Engineer: The target is the regulatory protein RecX from an unclassified Ferrovum: MADISLRQKAISYLSRREHSRRELFKKLSPLAVSPDEIHQLLDTLEQEGLQSDLRTAEAIVRARQGKHGALRIKQDLLMHGIPDEIIQQVLVDVKDDELSQAKAVWAKRFQSLPSNAAERAKQGRYLQNRGFSMAIIQSLLRGDD

The starting design is a 72-residue minibinder: MSKEKIKEMKRQGEKSLKMLKVLNKEEKEIVAKELKKSIEELKKEVDDEESRKLYLYLLYYIEVGIEYSFSQ

Structure prediction before any mutation:
């Protein structure tokens, strides 16, 4: 409770959207006297239920589905400092739906499956850049169901 | 405006209303200000009549929730 200014700023961030512990640490660092102040505040906010890495991970997944595959979503979760067990938990449904999501993303950009090696490479790079796994991309471009 | 943006704002609104339950008066004012700002920003994304009706219901729901929290 000693850091009213830090706490008030953190509450302002959290009222706008979910934030990971790492994200709040970075945003509060310019405002704090020491890292220990931030760690103590973040522990308190988690205990109060105001901050949650699980809820943050779930929000990231929702924002990326329909646009990105499991590899990109995992990268985003890692960059936010989400713990590995939470990452694995939230990726289960992402991986289950990945082919369907890849087909939807593909259909927004392309009208037909590749008819030659150059087109296959082009379509493959597009999907790869969006984070779909190579197995998913190969299945889609082969025309597998 | 997509249904997904309205669903996400509803989730954020419900979270913010829960935050109000554990906050002091000064902190409640911070959350209420930010929540009102966020829902006003959502208004800019509303582009059809169905979305407008859902937005207005969400706006009312949030405003009532804020009012109730300050009466506690």
């Amino acid at each position: 409770m000693a850091d009213i200014s830090l706490r008030q700023k953190a509450i302002s961030y959290l009222s706008r959207r979910e934030h990971s512990r790492r994200e709040l640490f970075k945003k509060l660092s310019p405002l704090a006297v020491s890292p220990d102040e931030i760690h103590q505040l973040l522990d308190t906010l988690e205990q109060e239920g105001l901050q949650s890495d699980l809820r943050t991970a779930e929000a990231i997944v929702r924002a990326r589905q329909g646009k990105h595959g499991a590899l990109r979503i995992k990268q985003d979760l890692l960059m936010h400092g989400i713990p590995d067990e939470i990452i694995q938990q939230v990726l289960v449904d992402v991986k289950d739906d990945e082919l369907s999501q890849a087909k939807a993303v593909w259909a927004k950009r392309f009208q037909s499956l590749p008819s030659n090696a150059a087109e296959r490479a082009k379509q493959g790079r597009y999907l790869q850049n969006r984070g779909f796994s190579m197995a998913i991309i190969q299945s889609l471009l082969r025309g597998d169901d | 405006m997509s249904k997904e943006k309205i669903k996400e704002m509803k989730r954020q609104g419900e979270k913010s209303l829960k935050m109000l339950k554990v906050l002091n008066k000064e902190e409640k004012e911070i959350v209420a200000k930010e929540l009102k700002k966020s829902i006003e920003e959502l208004k800019k994304e509303v582009d059809d009549e169905e979305s407008r009706k859902l937005y207005l219901y969400l706006l009312y729901y949030i405003e009532v929730g804020i009012e109730y929290s300050f009466s506690q």

What does the site look like?

Analyst: All structures and changes in binding here are predictions, not measurements. The site centers on a RecX helix carrying Arg7, Ile11, Ser12, Leu14, Ser15 and Arg16. The binder's first helix hydrogen-bonds to the backbone there, sets Met19 against target Leu14, Ser15 and Leu50, and pairs Lys15 with target Glu18. Its second helix runs alongside the target from Arg7 to Arg16.

Engineer: What happens with p.Arg11Gln, p.Gln12Thr and p.Val31Leu in the binder?

Analyst: The design is predicted to bind worse than the start. Binder Gln12 hydrogen-bonds to the backbone of target Leu14 and Ser15, whereas the shorter threonine makes no lasting contact. Gln11 gains a hydrogen bond to target Arg62, but binder Glu8 loses its salt bridge there. Leu31 rests on target Ser15 as valine does. No single substitution can be blamed.

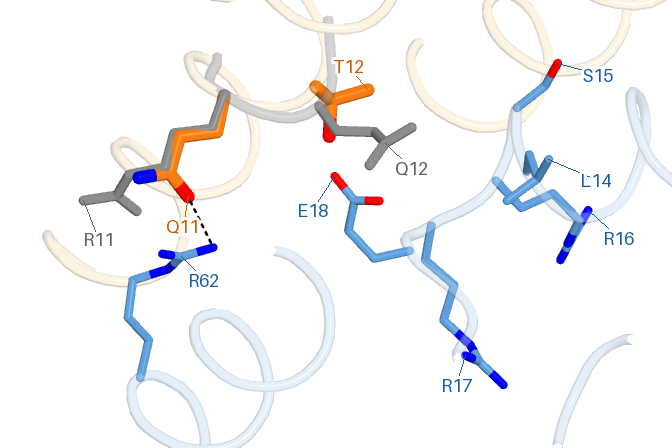
Substitutions p.Gln12Thr and p.Arg11Gln near target Leu14, Ser15 and Arg62, with old side chains gray, new ones orange and target residues blue. Throughout, dashed lines are the polar contacts of just the one model drawn; the text goes by what most predictions agree on, which may be fewer bonds.

Engineer: And p.Glu27Asp, in the second helix?

Analyst: Predicted affinity decreases. Aspartate keeps the salt bridge to target Arg7 but gives up glutamate's packing against target Ile11, and binder Glu8 and Gln12 lose contacts while Lys15 and Leu23 gain some. Length probably matters here as well as charge.

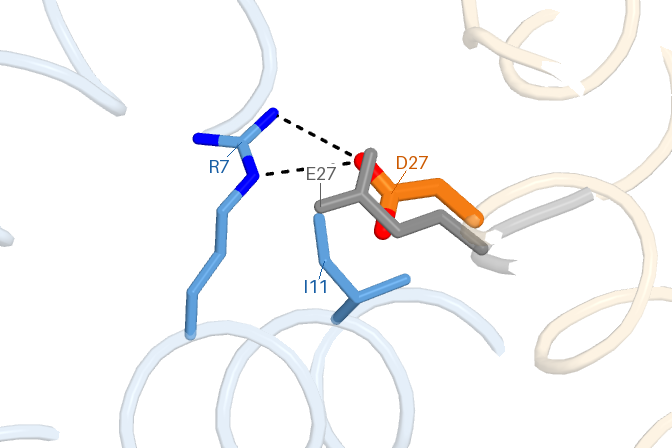
Substitution p.Glu27Asp beside target Arg7 and Ile11.

Engineer: How does p.Val31Pro fare?

Analyst: It ranks far lower than the start. Binder Val31 lies against target Ser15, and with proline the binder cannot be placed reliably. Proline lacks a backbone amide hydrogen, so it may disrupt the second helix.

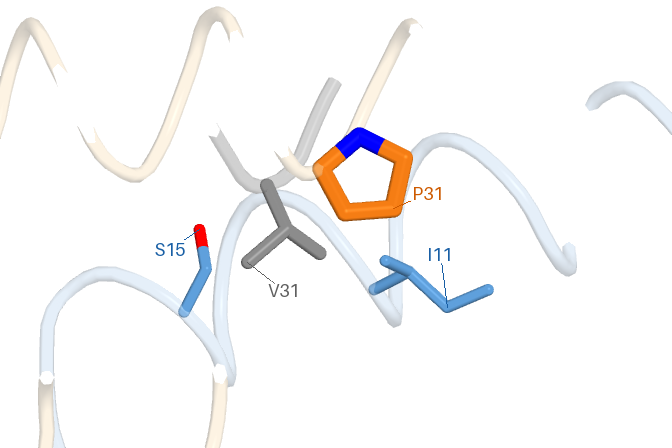
Substitution p.Val31Pro overlaid on the earlier pose, with target Ile11 and Ser15.

Engineer: What about p.Arg11Glu, p.Gln12Glu and p.Ser38Asp?

Analyst: The calculation strongly disfavors them and yields no dependable complex. In the start, binder Arg11 lies against target Arg62, Gln12 bonds to the target backbone, and Ser38 grazes target Arg16. Acids might seem suited to these arginines, but glutamate cannot donate hydrogen bonds as glutamine does. That is only one possible cause among the three changes.

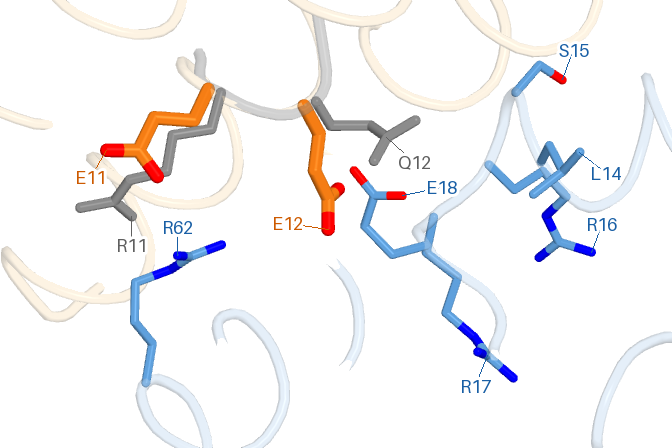
Substitutions p.Gln12Glu and p.Arg11Glu on the earlier pose, with target Leu14 through Glu18 and Arg62.

Engineer: What does p.Glu34Asn do?

Analyst: It is expected to reduce affinity sharply. Glu34, on the binder's second helix, hydrogen-bonds to target Ser12 and lies against target Arg16. The variant's placement is uncertain, perhaps because asparagine has less reach and no charge to complement the arginine.

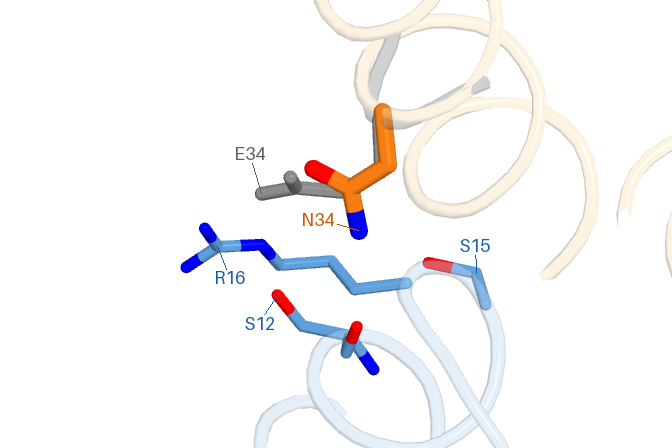
Substitution p.Glu34Asn on the earlier pose, with target Ser12, Ser15 and Arg16.

Engineer: And p.Glu8Gln, p.Ser16Gln and p.Leu23Phe together?

Analyst: That design ranks far lower, with no trustworthy binding arrangement. Originally, binder Glu8 pairs with target Arg62, Ser16 bonds to the backbone of target Ser15, and loop residue Leu23 touches target Ile11. Either the lost charge or the added bulk could be responsible.

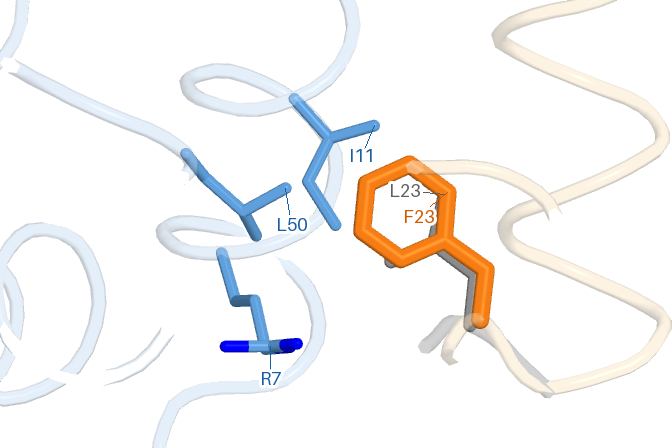
Substitution p.Leu23Phe on the earlier pose, with target Arg7, Ile11 and Leu50.

Engineer: What comes of p.Ser38Leu?

Analyst: It is predicted to bind better, and replaces the start as the current lead. The contacts do not explain why: serine only brushes target Arg16, leucine has no consistent partner, and binder Glu34 loses its hydrogen bond to target Ser12. Leucine's greater helix propensity may steady the second helix.

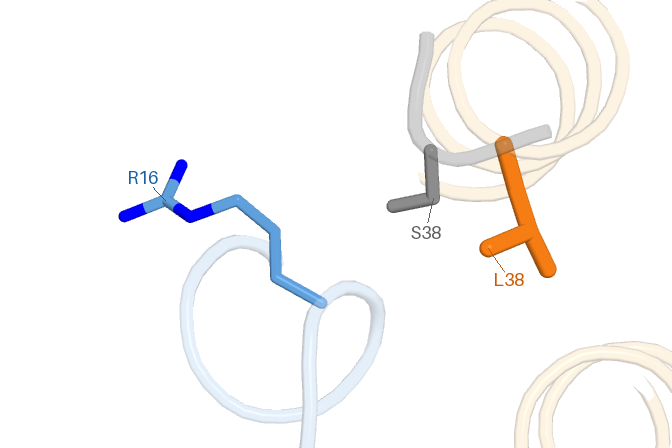
Substitution p.Ser38Leu near target Arg16.

Engineer: On that background, what about p.Glu8Asp, p.Gln12Asn and p.Glu34Leu?

Analyst: Predicted affinity decreases steeply, and no clear complex emerges. The first two shorten side chains that reach target Arg62 and the target backbone. The third removes an acid that, in the current lead, forms a salt bridge with target Arg16. Their effects cannot be separated here.

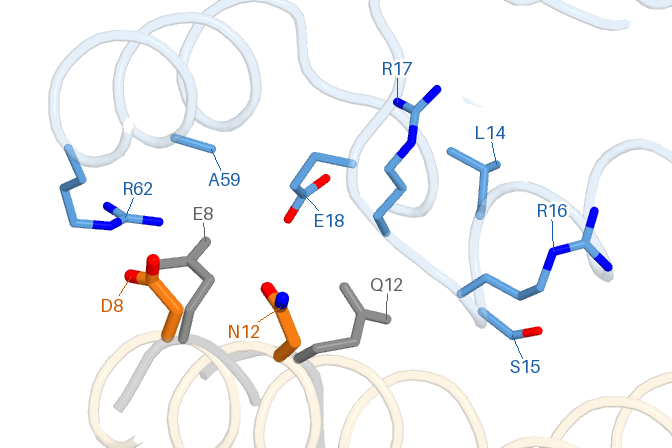
Substitutions p.Gln12Asn and p.Glu8Asp on the earlier pose, with target Leu14 through Glu18, Ala59 and Arg62.

Engineer: And p.Glu34Gly alone?

Analyst: It is heavily disfavored by the calculation, leaving the binder's position unresolved. Glycine can supply neither glutamate's packing against target Ser15 and Arg16 nor its salt bridge, and its flexibility may also loosen the helix.

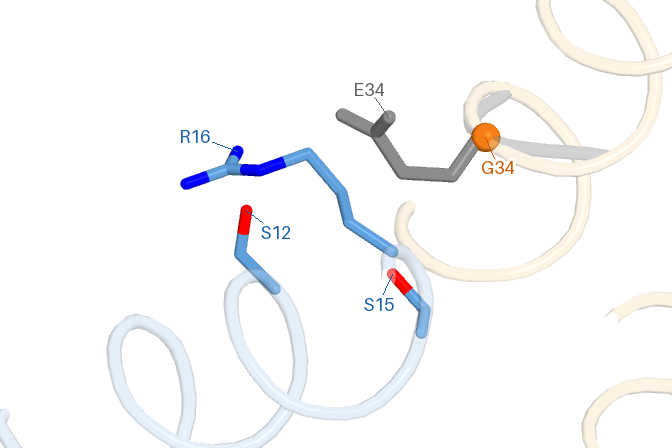
Substitution p.Glu34Gly on the earlier pose, with target Ser12, Ser15 and Arg16.

Engineer: How do p.Arg11Val, p.Ser16Val and p.Glu26Met compare with the current lead?

Analyst: The design is predicted to bind much worse and has no reliable placement. Hydrophobic groups replace binder Arg11 beside target Arg62, Ser16 at the backbone of target Ser15, and Glu26, which now only skims target Gln8. They may suit these polar surroundings poorly, and two valines could weaken the first helix.

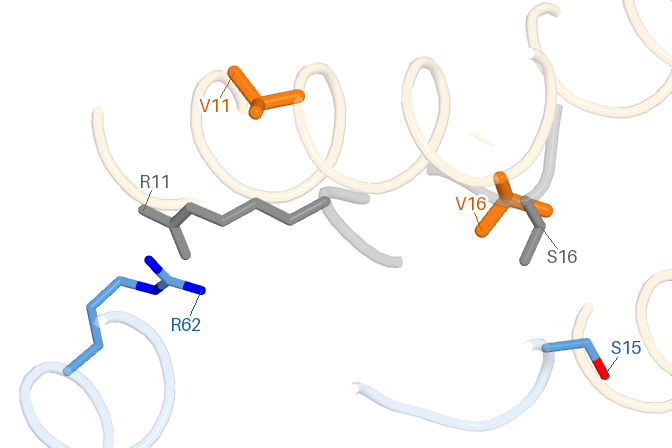
Substitutions p.Arg11Val and p.Ser16Val on the earlier pose, with target Ser15 and Arg62.

Engineer: What about p.Lys53Glu, in the third helix?

Analyst: Predicted affinity is essentially unchanged. Neither side chain engages the target persistently, which probably explains why the charge reversal is tolerated. The current lead keeps lysine.

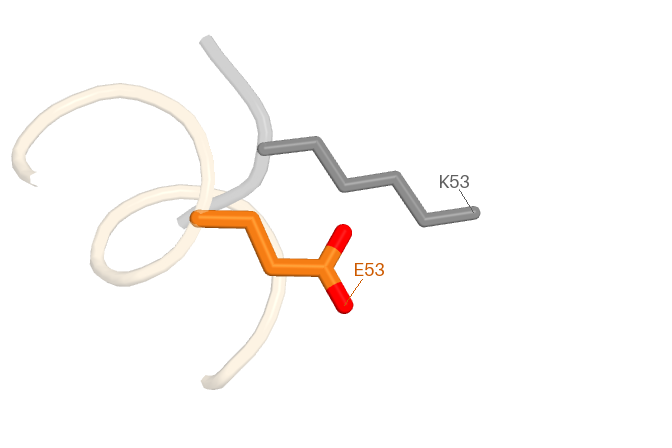
Substitution p.Lys53Glu, with no target residue near enough to draw.

Engineer: And p.Gln12Leu, p.Ser16Pro and p.Glu27His?

Analyst: They rank far lower. The binder sits differently, and none of the new residues holds on to the target. Gone are the bonds from binder Gln12 and Ser16 to the target backbone, and Glu27's contacts with target Arg7 and Ile11. A proline within the first helix and the lost salt bridge are both plausible causes.

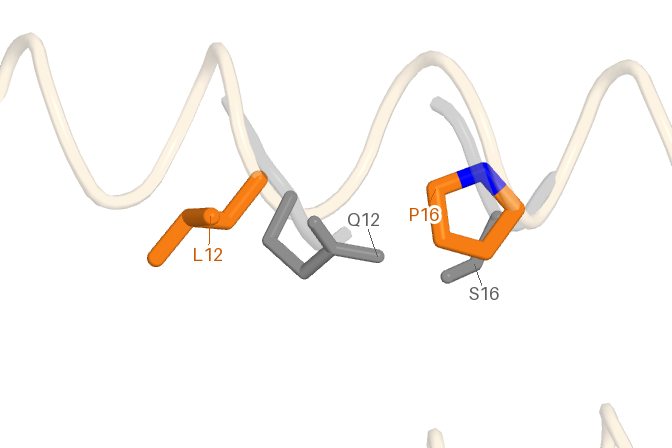
Substitutions p.Gln12Leu and p.Ser16Pro, with the old binder overlaid on the new pose and no target residue near enough to draw.

Engineer: What does p.Glu27Lys do by itself?

Analyst: A large drop in affinity is expected, and the docking becomes uncertain. Binder Glu27 lies against target Arg7 and Ile11 and pairs with the arginine's charge. Lysine likely turns that attraction into repulsion.

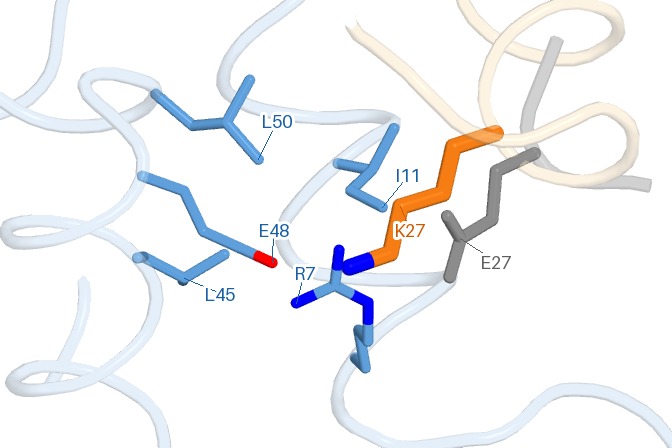
Substitution p.Glu27Lys on the earlier pose, with target Arg7, Ile11, Leu45, Glu48 and Leu50.

Engineer: How about p.Gln12Leu, p.Ser16Thr and p.Val22Ile?

Analyst: The design ranks about level with the current lead and is not kept. Binder positions 12 and 16 lose their bonds to the target backbone, while Ile22 adds target Glu48 to valine's contact with target Leu50. Binder Glu34 trades packing against target Ser15 for a hydrogen bond to target Ser12. Those backbone bonds thus seem dispensable in this combination, though gains may be masking losses.

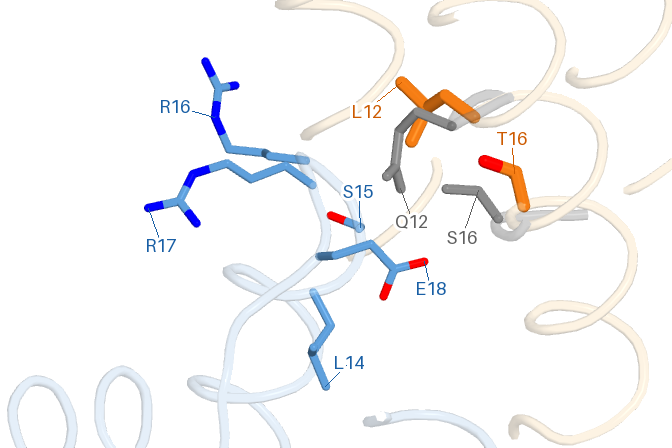
Substitutions p.Gln12Leu and p.Ser16Thr beside target Leu14 through Glu18.

Engineer: And p.Leu23Ile, in the loop?

Analyst: The calculation strongly disfavors it and finds no convincing fit. In the current lead, binder Leu23 nestles against target Ile11 and Leu50. Isoleucine is similarly hydrophobic but branches closer to the backbone, so shape appears to matter, for either the packing or the loop's conformation.

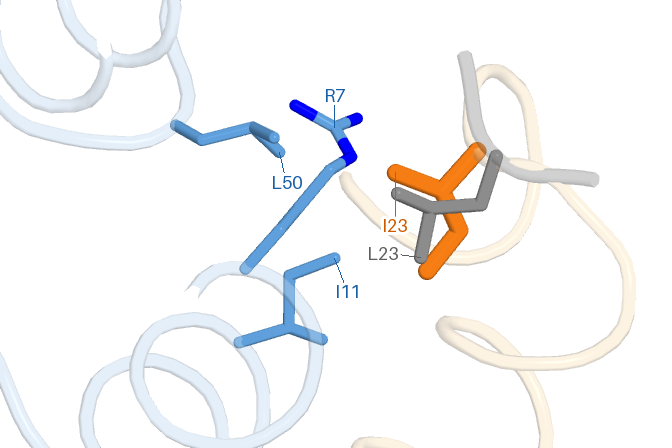
Substitution p.Leu23Ile on the earlier pose, with target Arg7, Ile11 and Leu50.

Engineer: What happens with p.Glu34Leu on its own?

Analyst: It is predicted to bind far worse, without a well-defined complex. Leucine could in principle pack against target Ser15 and Arg16, but cannot replace the salt bridge. Since it suits helices well, the missing carboxylate is the likeliest problem it shares with asparagine and glycine.

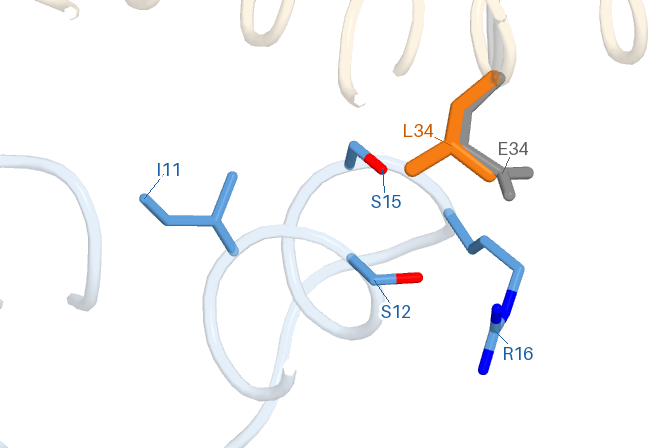
Substitution p.Glu34Leu on the earlier pose, with target Ile11, Ser12, Ser15 and Arg16.

Engineer: What about p.Leu23Asp?

Analyst: Predicted affinity falls greatly, and the binder's location is left in doubt. Leucine's partners, target Ile11 and Leu50, are nonpolar and would presumably offer aspartate little in return for shedding its water.

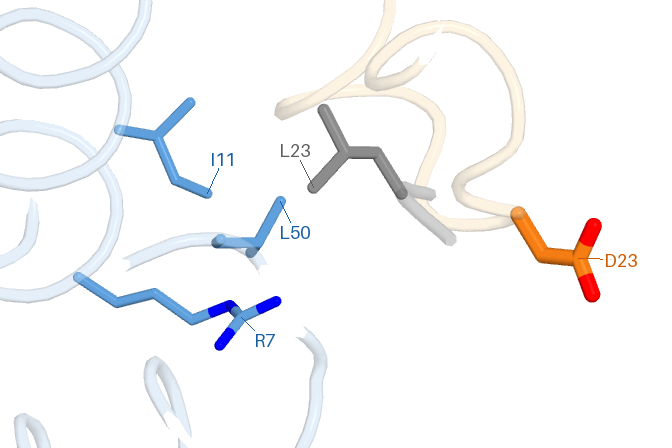
Substitution p.Leu23Asp on the earlier pose, with target Arg7, Ile11 and Leu50.

Engineer: And p.Val22Ile alone?

Analyst: It ranks about the same, so the current lead stands. At the end of the binder's first helix, isoleucine keeps valine's contact with target Leu50 and also reaches target Glu48. An added contact need not raise predicted affinity.

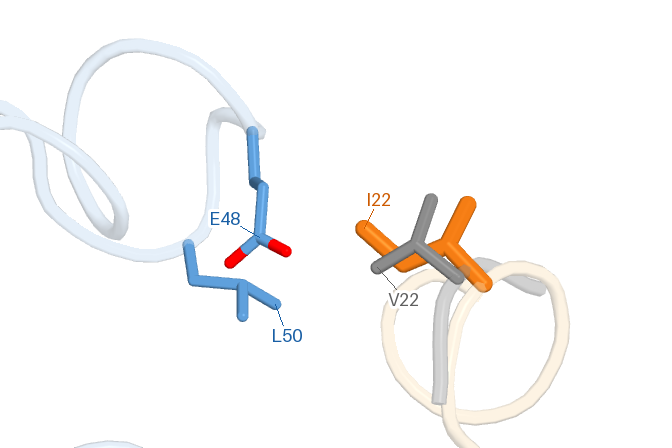
Substitution p.Val22Ile beside target Glu48 and Leu50.

Engineer: How do p.Ile6Val, p.Val22Ile and p.Lys37Glu fare together?

Analyst: They are expected to enhance affinity, and this design becomes the current lead. Binder Lys37 has no stable target partner, whereas Glu37 forms a salt bridge with target Arg16. Binder Glu41 now pairs with that arginine too, Leu38 packs against it, and Glu34 regains its hydrogen bond to target Ser12. Ile22 again adds target Glu48, while binder position 6 stays out of the interface. Since p.Val22Ile alone is neutral, the charge reversal is the most plausible contributor, but no design isolates it.

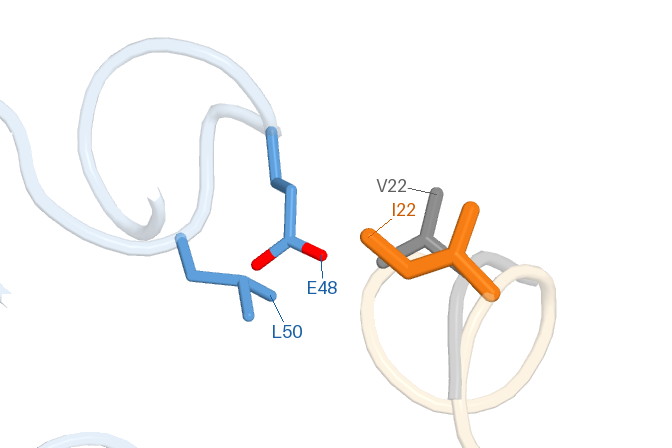
Substitution p.Val22Ile with target Glu48 and Leu50.

Engineer: Which design is best overall?

Analyst: The one carrying p.Ile6Val, p.Val22Ile, p.Lys37Glu and p.Ser38Leu ranks far higher than the start, and its interface is predicted with confidence. Its sequence is: MSKEKVKEMKRQGEKSLKMLKILNKEEKEIVAKELKELIEELKKEVDDEESRKLYLYLLYYIEVGIEYSFSQ

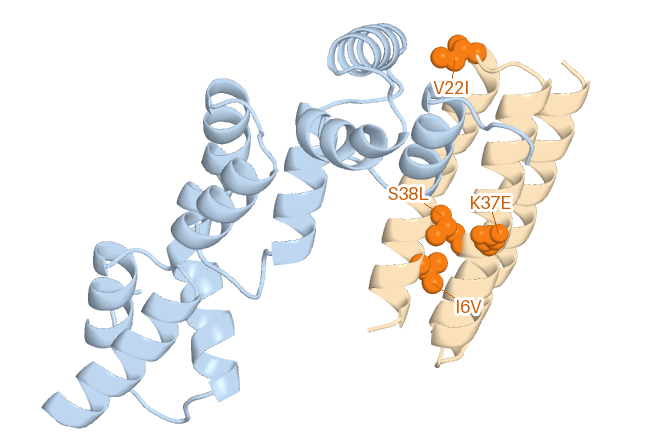
The whole final complex, with the target pale blue, the binder pale orange and side chains that differ from the start as orange spheres.

Engineer: So what does this target want from a binder?

Analyst: The predictions favor an acidic second helix facing the target's arginines. Binder position 27 prefers glutamate, long enough to meet both target Arg7 and Ile11. Position 34 also calls for glutamate, joined around target Arg16 in the best design by binder Glu37, Leu38 and Glu41.

They also favor nonpolar packing over target Ile11, Leu14, Ser15 and Leu50. That means leucine at binder position 23, with valine or isoleucine at 22, Val31, and Met19, which is never varied. The best design keeps the polar contacts of binder Glu8, Gln12, Lys15 and Ser16, although their individual worth is unsettled and positions 12 and 16 tolerate some change.

The predictions argue against shortening or reversing the acid at binder position 27, removing it at 34, putting charge or early branching at 23, and placing proline in either interface helix.